Researcher: The target is an RNase H type-1 domain-containing protein from Bacillaceae: MLEVYTDAATKGNPGPSAIAIVWKKDKQQEVMTEAIGTYSNHEAEFYAVERALQLSIEYYPHEILSFRSDSKVVVDTIEKNYTGNAQFQPYLARITQLADAVPYFFIKWIPEKQNGQADKLARQTLKDM

The starting nanobody, numbered sequentially along its chain, is: EVQLVESGGGVVQPGGSLRLSCVASRISYEFTFRAWYRQTPGNQRDWLATILLFAPSKYADSVKGRFTVSRDNAKNTVYLQMNSLRPEDTALYYCRDFAYGYWGQGTLVTVSS

The predicted pose of the binder on its target:
């Protein structure tokens, strides 16, 4: 099982954005960051989950994925498999399709203080842009 | 700030071998995605291989079976072992660390008679 932490940072809303992804297993971790262009705050958080799923399918196709996000909007939307927000619907659709391609996918909300590494990586990536 | 230094490039005959090294000077992100790329003049960088922590490494079709990546975590170093080299492998070879998207300066490999 891989624990997957995601976060996003955005300069403005919408604005230039960056994401961070942290895979954790057996007291080891692997990180990735990416400058992603212009996103709103919430859209960048959705994209972080989508991108982490894409990479996990490509590199870790046989792992159970346990996602962590500090965005209640993202977690609630994915858990309900529903959004009335037209901006979020394309992300939810793609995330749902990607989740069907892995053995098991879970997502869990965590407080910001428990997502400090992903947050720091995303903010530093944005700052370095 | 992370600094990446590639080394091990040089001139080699067709059919020869070289081992490239990529050393990171910071250890804050001991286990990061690292990848090798190469570039010829006037072209974009081509992906060659990616080292993964929790899965076998991945390779581009053009180098599968000839190139092998490995990692020494104690030295924060990744390697590219290049075998059966051909003139078309002549390029500037780059290492990339994905923690902040850093690139090294590159090391030149020339394959010629």

Modeller: All structures and binding effects here come from computation, not measurement.

Researcher: The first mutant puts arginine in place of the binder's Phe31 in CDR1 and lysine in place of Ala99 in CDR3. What happens?

Modeller: Predicted affinity decreases, and no reliable pose emerges. Originally, Phe31 only grazes the target's Gln29, Glu30 and Val31, while Ala99 makes a backbone hydrogen bond to its Thr33. Long, positive side chains may fit poorly along this strand, but neither change can be singled out.

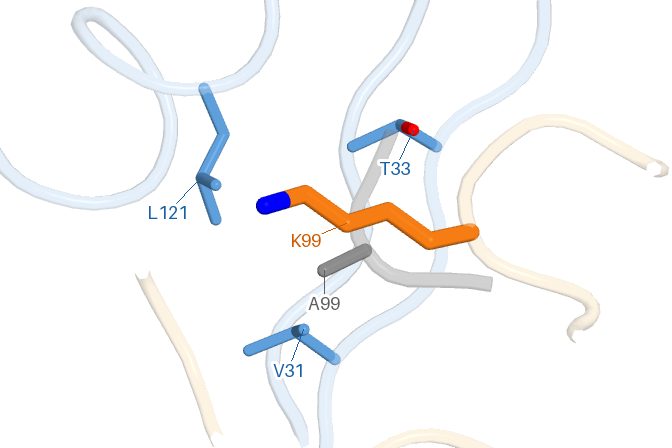
Lysine in place of Ala99 near the target's Val31, Thr33 and Leu121, with the old side chain gray, the new one orange and target residues blue. The close-ups each come from a single predicted structure, whose polar contacts are dashed; the description keeps to bonds found in a majority of the models.

Researcher: What about leucine in place of Thr32 in CDR1 and tyrosine in place of Gly101 in CDR3?

Modeller: That is a predicted loss, with the binder's placement uncertain. Thr32 rests against the target's Val31, and Gly101 lies at the fringe of its Thr33. Both changes add bulk, so crowding is possible. The starting design remains the running best.

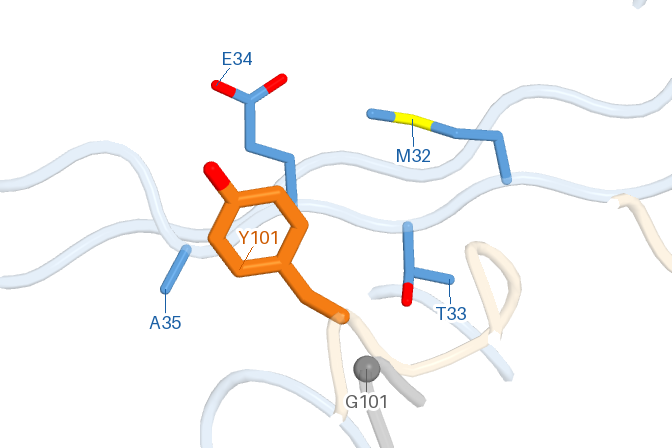
Tyrosine in place of Gly101, with the target's Met32, Thr33, Glu34 and Ala35.

Researcher: And asparagine in place of Phe31, with alanine in place of Thr32?

Modeller: The modelled interface improves, and both changes are carried forward. Where phenylalanine makes only glancing contact, Asn31 hydrogen-bonds to the backbone of the target's Gln29 and pairs its own backbone with Val31. Ala32 gives up most of threonine's packing on Val31. Smaller residues may let CDR1 settle against the strand, though the credit belongs to the pair.

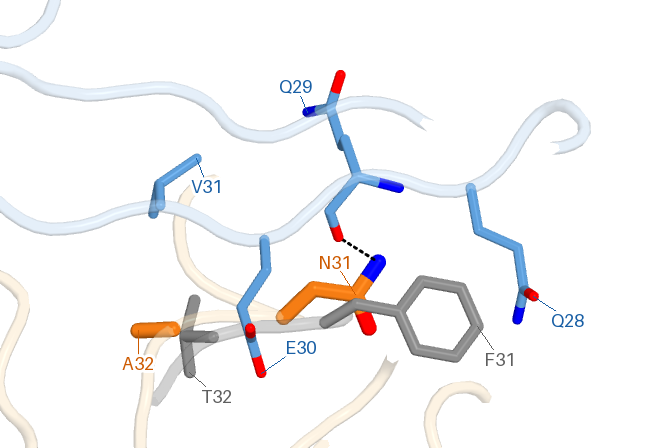
Asparagine in place of Phe31 and alanine in place of Thr32, beside the target's Gln28 to Val31.

Researcher: From there, what does aspartate in place of Asn31 do, alongside lysine in place of Tyr100 in CDR3?

Modeller: The pair is expected to reduce affinity. Asp31 hydrogen-bonds to the target's Gln29 and packs against it, but lacks asparagine's bonds to the target backbone. Lys100 trades tyrosine's packing on the target's Gln124 for a salt bridge with Asp128, and the binder's Phe98 leaves the target's Met32. The salt bridge apparently does not make up for these losses.

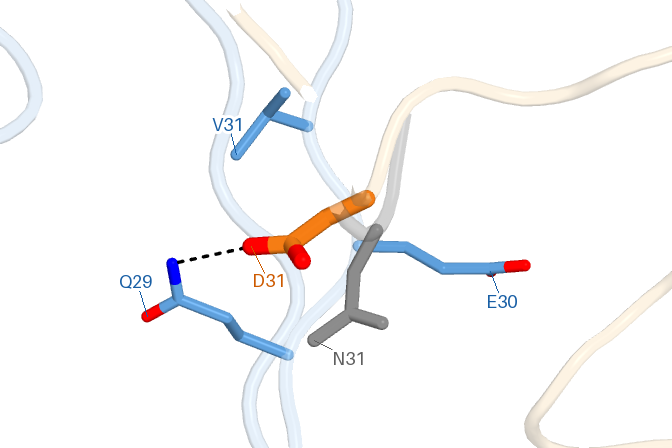
Aspartate in place of Asn31, with the target's Gln29, Glu30 and Val31.

Researcher: Suppose tyrosine goes in place of both Phe33 in CDR1 and Phe54 in CDR2.

Modeller: Predicted affinity decreases sharply, and the pose is unreliable. In the running best, Phe33 lies against the target's Trp23, Glu30 and Tyr59. Phe54 nestles among its Leu2, Trp23, Lys24, Lys25, Gln28, Gln29 and Tyr60. A hydroxyl in such surroundings needs room and a hydrogen-bond partner, and either site might lack them.

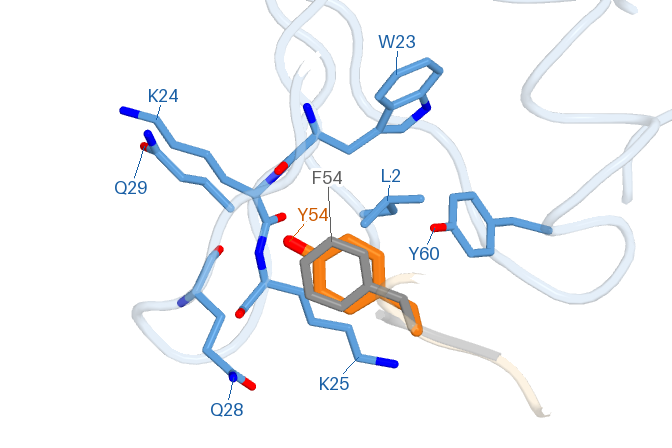
Tyrosine in place of Phe54, laid onto the earlier design's pose, among target residues including Leu2, Trp23, Lys25 and Tyr60.

Researcher: How about tyrosine in place of Phe54 and also of its neighbor Ala55?

Modeller: The predicted loss is large, again without a trustworthy pose. Ala55 ordinarily touches the target's Tyr60, and a ring there could crowd the loop. Tyr54 is common to this mutant and the previous one, which makes it suspect, but it never appears alone.

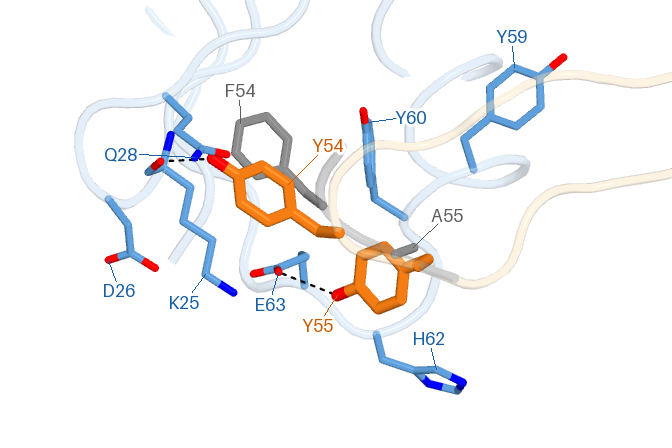
Tyrosine in place of Phe54 and Ala55, near target residues including Lys25, Gln28, Tyr59 and Tyr60.

Researcher: What about isoleucine in place of Phe33, with aspartate in place of Ala55?

Modeller: Predicted affinity is essentially unchanged, so the running best stays. Ile33 retains the packing on the target's Trp23, Glu30 and Tyr59 and the backbone bond to Val31, while Asp55 still meets Tyr60. Position 33 seems not to require a ring, although the changes could offset each other.

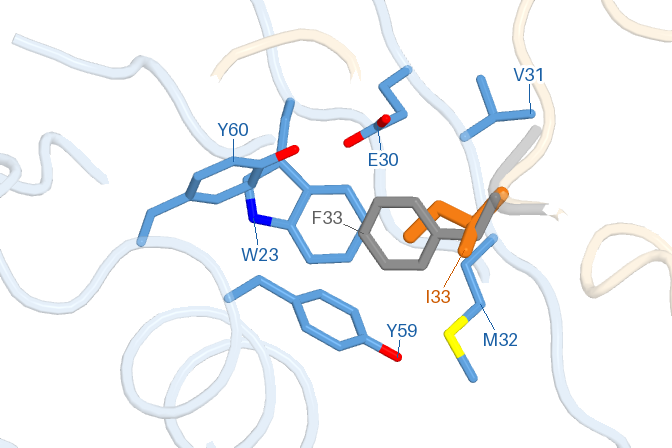
Isoleucine in place of Phe33, with target residues including Trp23, Glu30 and Tyr59.

Researcher: And tyrosine in place of Leu53 in CDR2, by itself?

Modeller: The modelled interface deteriorates greatly. Leucine packs along the target's Gln28, Gln29 and Glu30. Tyrosine keeps the backbone hydrogen bond to Glu30 and adds a bond to Gln28, but loses the packing on Gln29. Leucine's compact shape may suit this strand better, though the contacts hardly explain so large a drop.

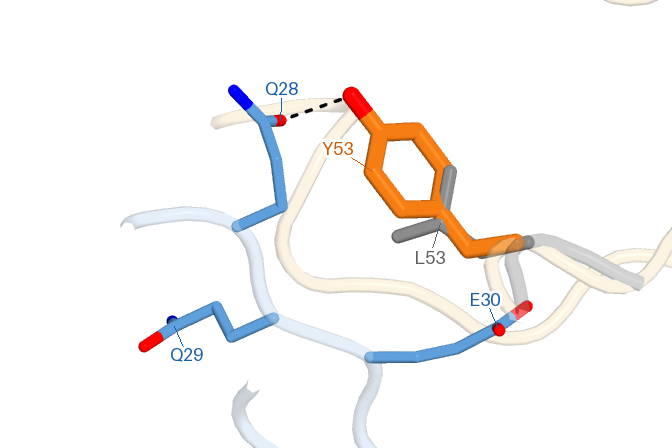
Tyrosine in place of Leu53, with the target's Gln28, Gln29 and Glu30.

Researcher: What does methionine in place of Phe33 do alone?

Modeller: It is expected to enhance affinity, and Met33 joins the running best. Like phenylalanine, it packs on the target's Trp23, Glu30 and Tyr59 and pairs its backbone with Val31. The binder's Lys58 even loses a hydrogen bond to the backbone of the target's Glu58. The contacts therefore don't explain the gain; perhaps a flexible, nonpolar chain fits more closely between the target's rings.

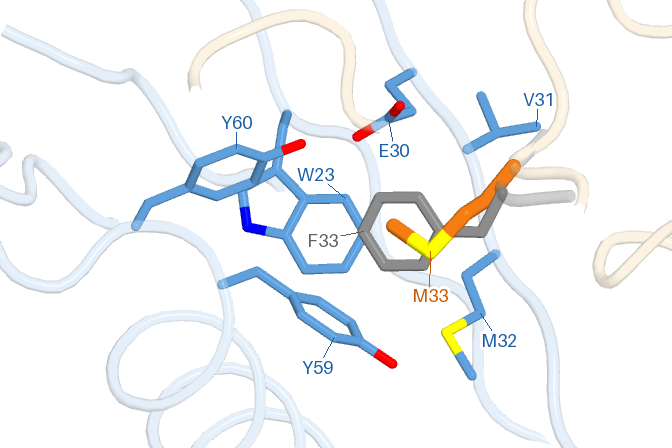
Methionine in place of Phe33, with target residues including Trp23, Glu30, Val31 and Tyr59.

Researcher: How does tyrosine in place of Leu52 in CDR2 fare?

Modeller: It brings a large predicted loss, and no dependable pose. Leu52 sits against the target's Tyr59 and Tyr60, at the end of a helix. A longer, rigid side chain may not fit against those rings.

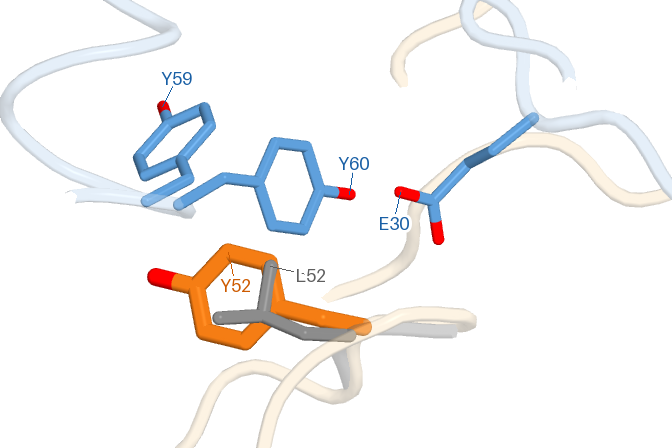
Tyrosine in place of Leu52, with the target's Glu30, Tyr59 and Tyr60.

Researcher: What about phenylalanine in place of Tyr29 in CDR1, with leucine in place of Phe54?

Modeller: Predicted affinity decreases. Phe29 packs on the target's Leu121 just as tyrosine does. Leu54 picks up the target's Glu30 but no longer reaches Leu2, Lys24 or Lys25, and the binder's Leu52 and Leu53 lose packing too. That suggests an underfilled pocket, though this pair cannot isolate the cause.

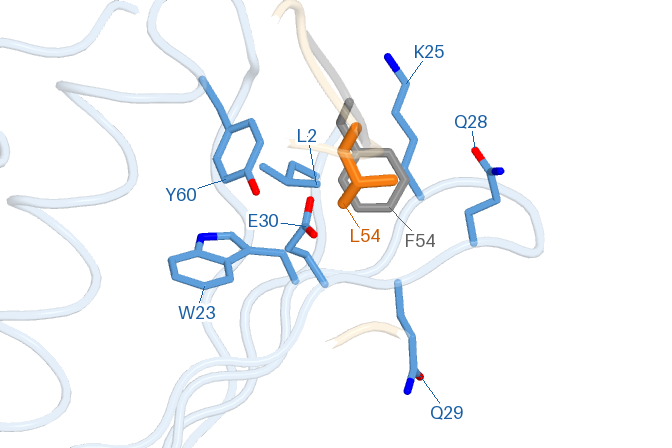
Leucine in place of Phe54, among target residues including Leu2, Trp23, Lys25 and Tyr60.

Researcher: And tyrosine in place of Leu52, combined with valine in place of Ala99?

Modeller: The modelled interface deteriorates severely, leaving the pose in doubt. Leucine's packing on the target's Tyr59 and Tyr60 and alanine's backbone bond to its Thr33 have no reliable counterparts. Tyr52 alone already gives a large predicted loss, so this says little about valine.

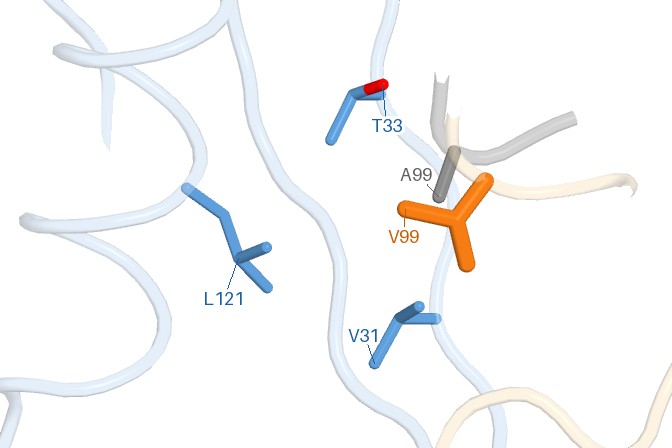
Valine in place of Ala99, with the target's Val31, Thr33 and Leu121.

Researcher: What happens with valine in place of Ala32 and tryptophan in place of Met33?

Modeller: This mutant is expected to reduce affinity. Val32 packs on the target's Val31, which alanine only brushes. Trp33 keeps methionine's contacts, reaches the target's Leu55 and hydrogen-bonds to its Glu30. These added contacts don't explain the loss, although the extra bulk might strain the fit.

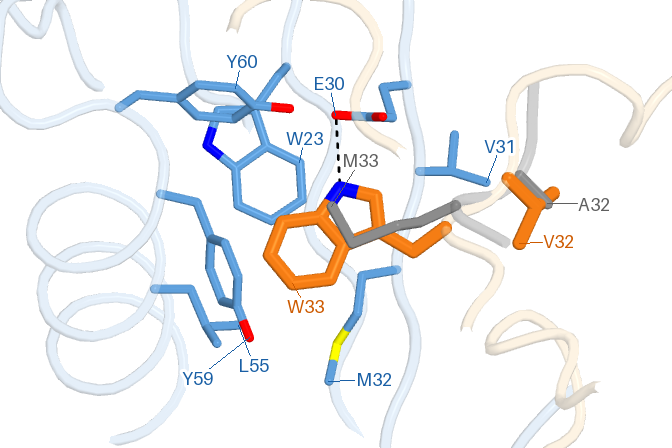
Valine in place of Ala32 and tryptophan in place of Met33, with target residues including Trp23, Glu30, Val31 and Leu55.

Researcher: How about leucine in place of Lys58 in CDR2, with tyrosine in place of Phe98 in CDR3?

Modeller: Predicted affinity increases, and both changes enter the running best. Leu58 packs on the target's Tyr59, as lysine does. Tyr98 preserves the packing on the target's Met32 and the backbone pairing with Thr33. With the same partners throughout, the reason is unclear. An uncharged, nonpolar residue may suit Tyr59 better, but either change could be responsible.

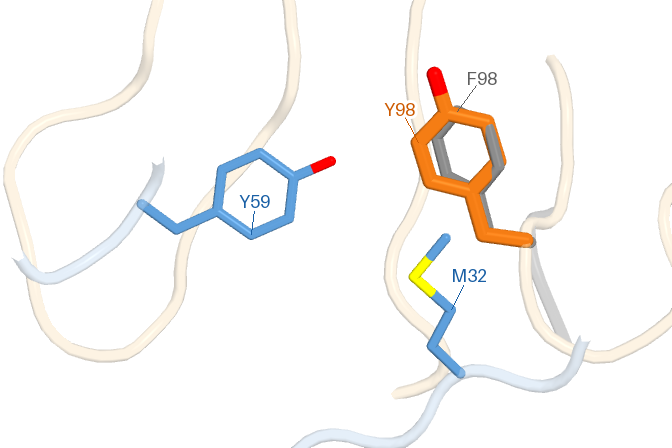
Tyrosine in place of Phe98, with the target's Met32 and Tyr59.

Researcher: What does phenylalanine in place of Leu52 do?

Modeller: It gives a large predicted loss. Phe52 still meets the target's Tyr59 and Tyr60, but the binder's Asn31 and Met33 both lose their backbone bonds to the target's Val31, and Leu53 slips off Gln29. The ring seems to shift the binder away from its strand pairing. Since tyrosine also fares badly here, bulk is a likelier problem than the hydroxyl.

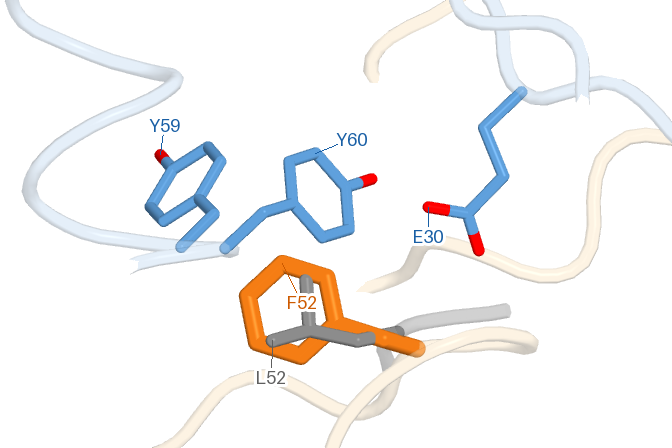
Phenylalanine in place of Leu52, with the target's Glu30, Tyr59 and Tyr60.

Researcher: And asparagine in place of Met33, together with tryptophan in place of Tyr98?

Modeller: Predicted affinity decreases steeply. Asn33 hydrogen-bonds to the target's Glu30 but abandons Trp23 and Tyr59. Trp98 reaches those rings while keeping Met32, yet loses its backbone pairing with the target's Thr33. Binder positions 31 and 33 also lose their backbone bonds to Val31. Covering the same nonpolar patch from elsewhere apparently cannot replace that pairing.

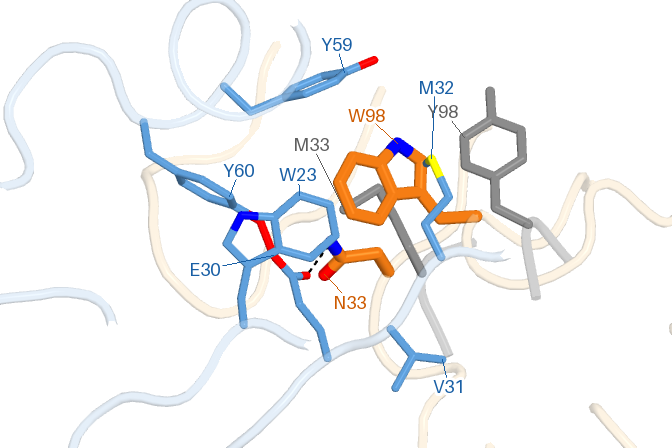
Asparagine in place of Met33 and tryptophan in place of Tyr98, with target residues including Trp23, Glu30, Met32 and Tyr59.

Researcher: What about leucine in place of Phe54 on its own?

Modeller: The modelled interface deteriorates markedly. Leu54 gains packing and a backbone hydrogen bond with the target's Glu30, but again falls short of Leu2, Lys24 and Lys25. The binder's Leu52 loses the target's Tyr60, and Leu53 loses Gln29. With the change isolated, the inference is firmer: phenylalanine fills this pocket and helps seat its neighbors.

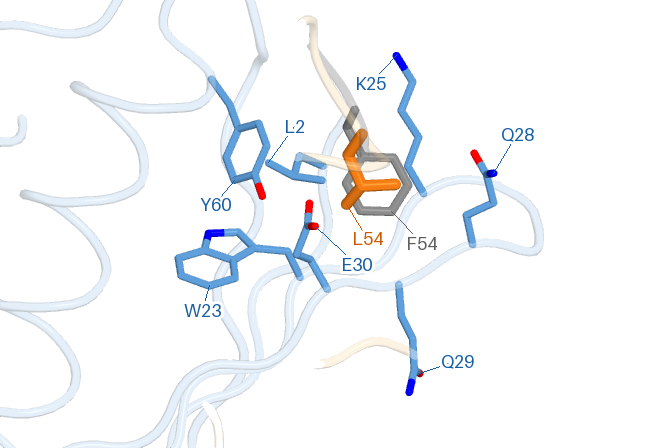
Leucine in place of Phe54, with target residues including Leu2, Trp23, Glu30 and Tyr60.

Researcher: Which design is best overall?

Modeller: The one carrying Asn31, Ala32, Met33, Leu58 and Tyr98. Its predicted affinity is far above the starting design's, and its interface is modelled with confidence. Its sequence is: EVQLVESGGGVVQPGGSLRLSCVASRISYENAMRAWYRQTPGNQRDWLATILLFAPSLYADSVKGRFTVSRDNAKNTVYLQMNSLRPEDTALYYCRDYAYGYWGQGTLVTVSS

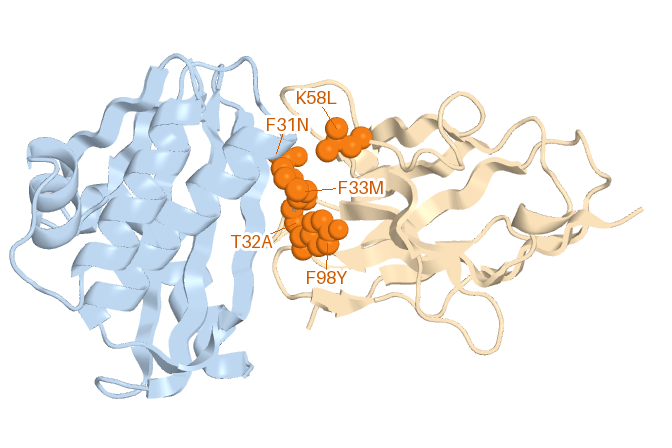
The whole final complex, with the target pale blue, the binder pale orange and the side chains that differ from the start as orange spheres.

Researcher: So what does this target want from a binder?

Modeller: The predictions favor backbone pairing along its strand, with binder positions 31 and 33 bonding to the target's Val31, position 53 to Glu30, and positions 98 and 99 to Thr33. In CDR1, they favor asparagine at 31 together with alanine at 32, and flexible, nonpolar methionine at 33 against the target's Trp23 and Tyr59.

In CDR2, they favor leucines at 52 and 53, and phenylalanine at 54 in the pocket by the target's Leu2, Trp23 and Tyr60. Leu58 on the target's Tyr59 and Tyr98 on its Met32 are favored as a pair. The binder's Tyr29 and Tyr100 rest on the target's helical Leu121 and Gln124, though their individual value is unresolved.

They argue against rings at 52, tyrosine at 53 and leucine at 54, and less directly against tyrosine at 54 and tryptophan or asparagine at 33. Above all, avoid trading backbone pairing or snug packing for a new side-chain hydrogen bond or salt bridge, since those exchanges repeatedly accompany a predicted loss.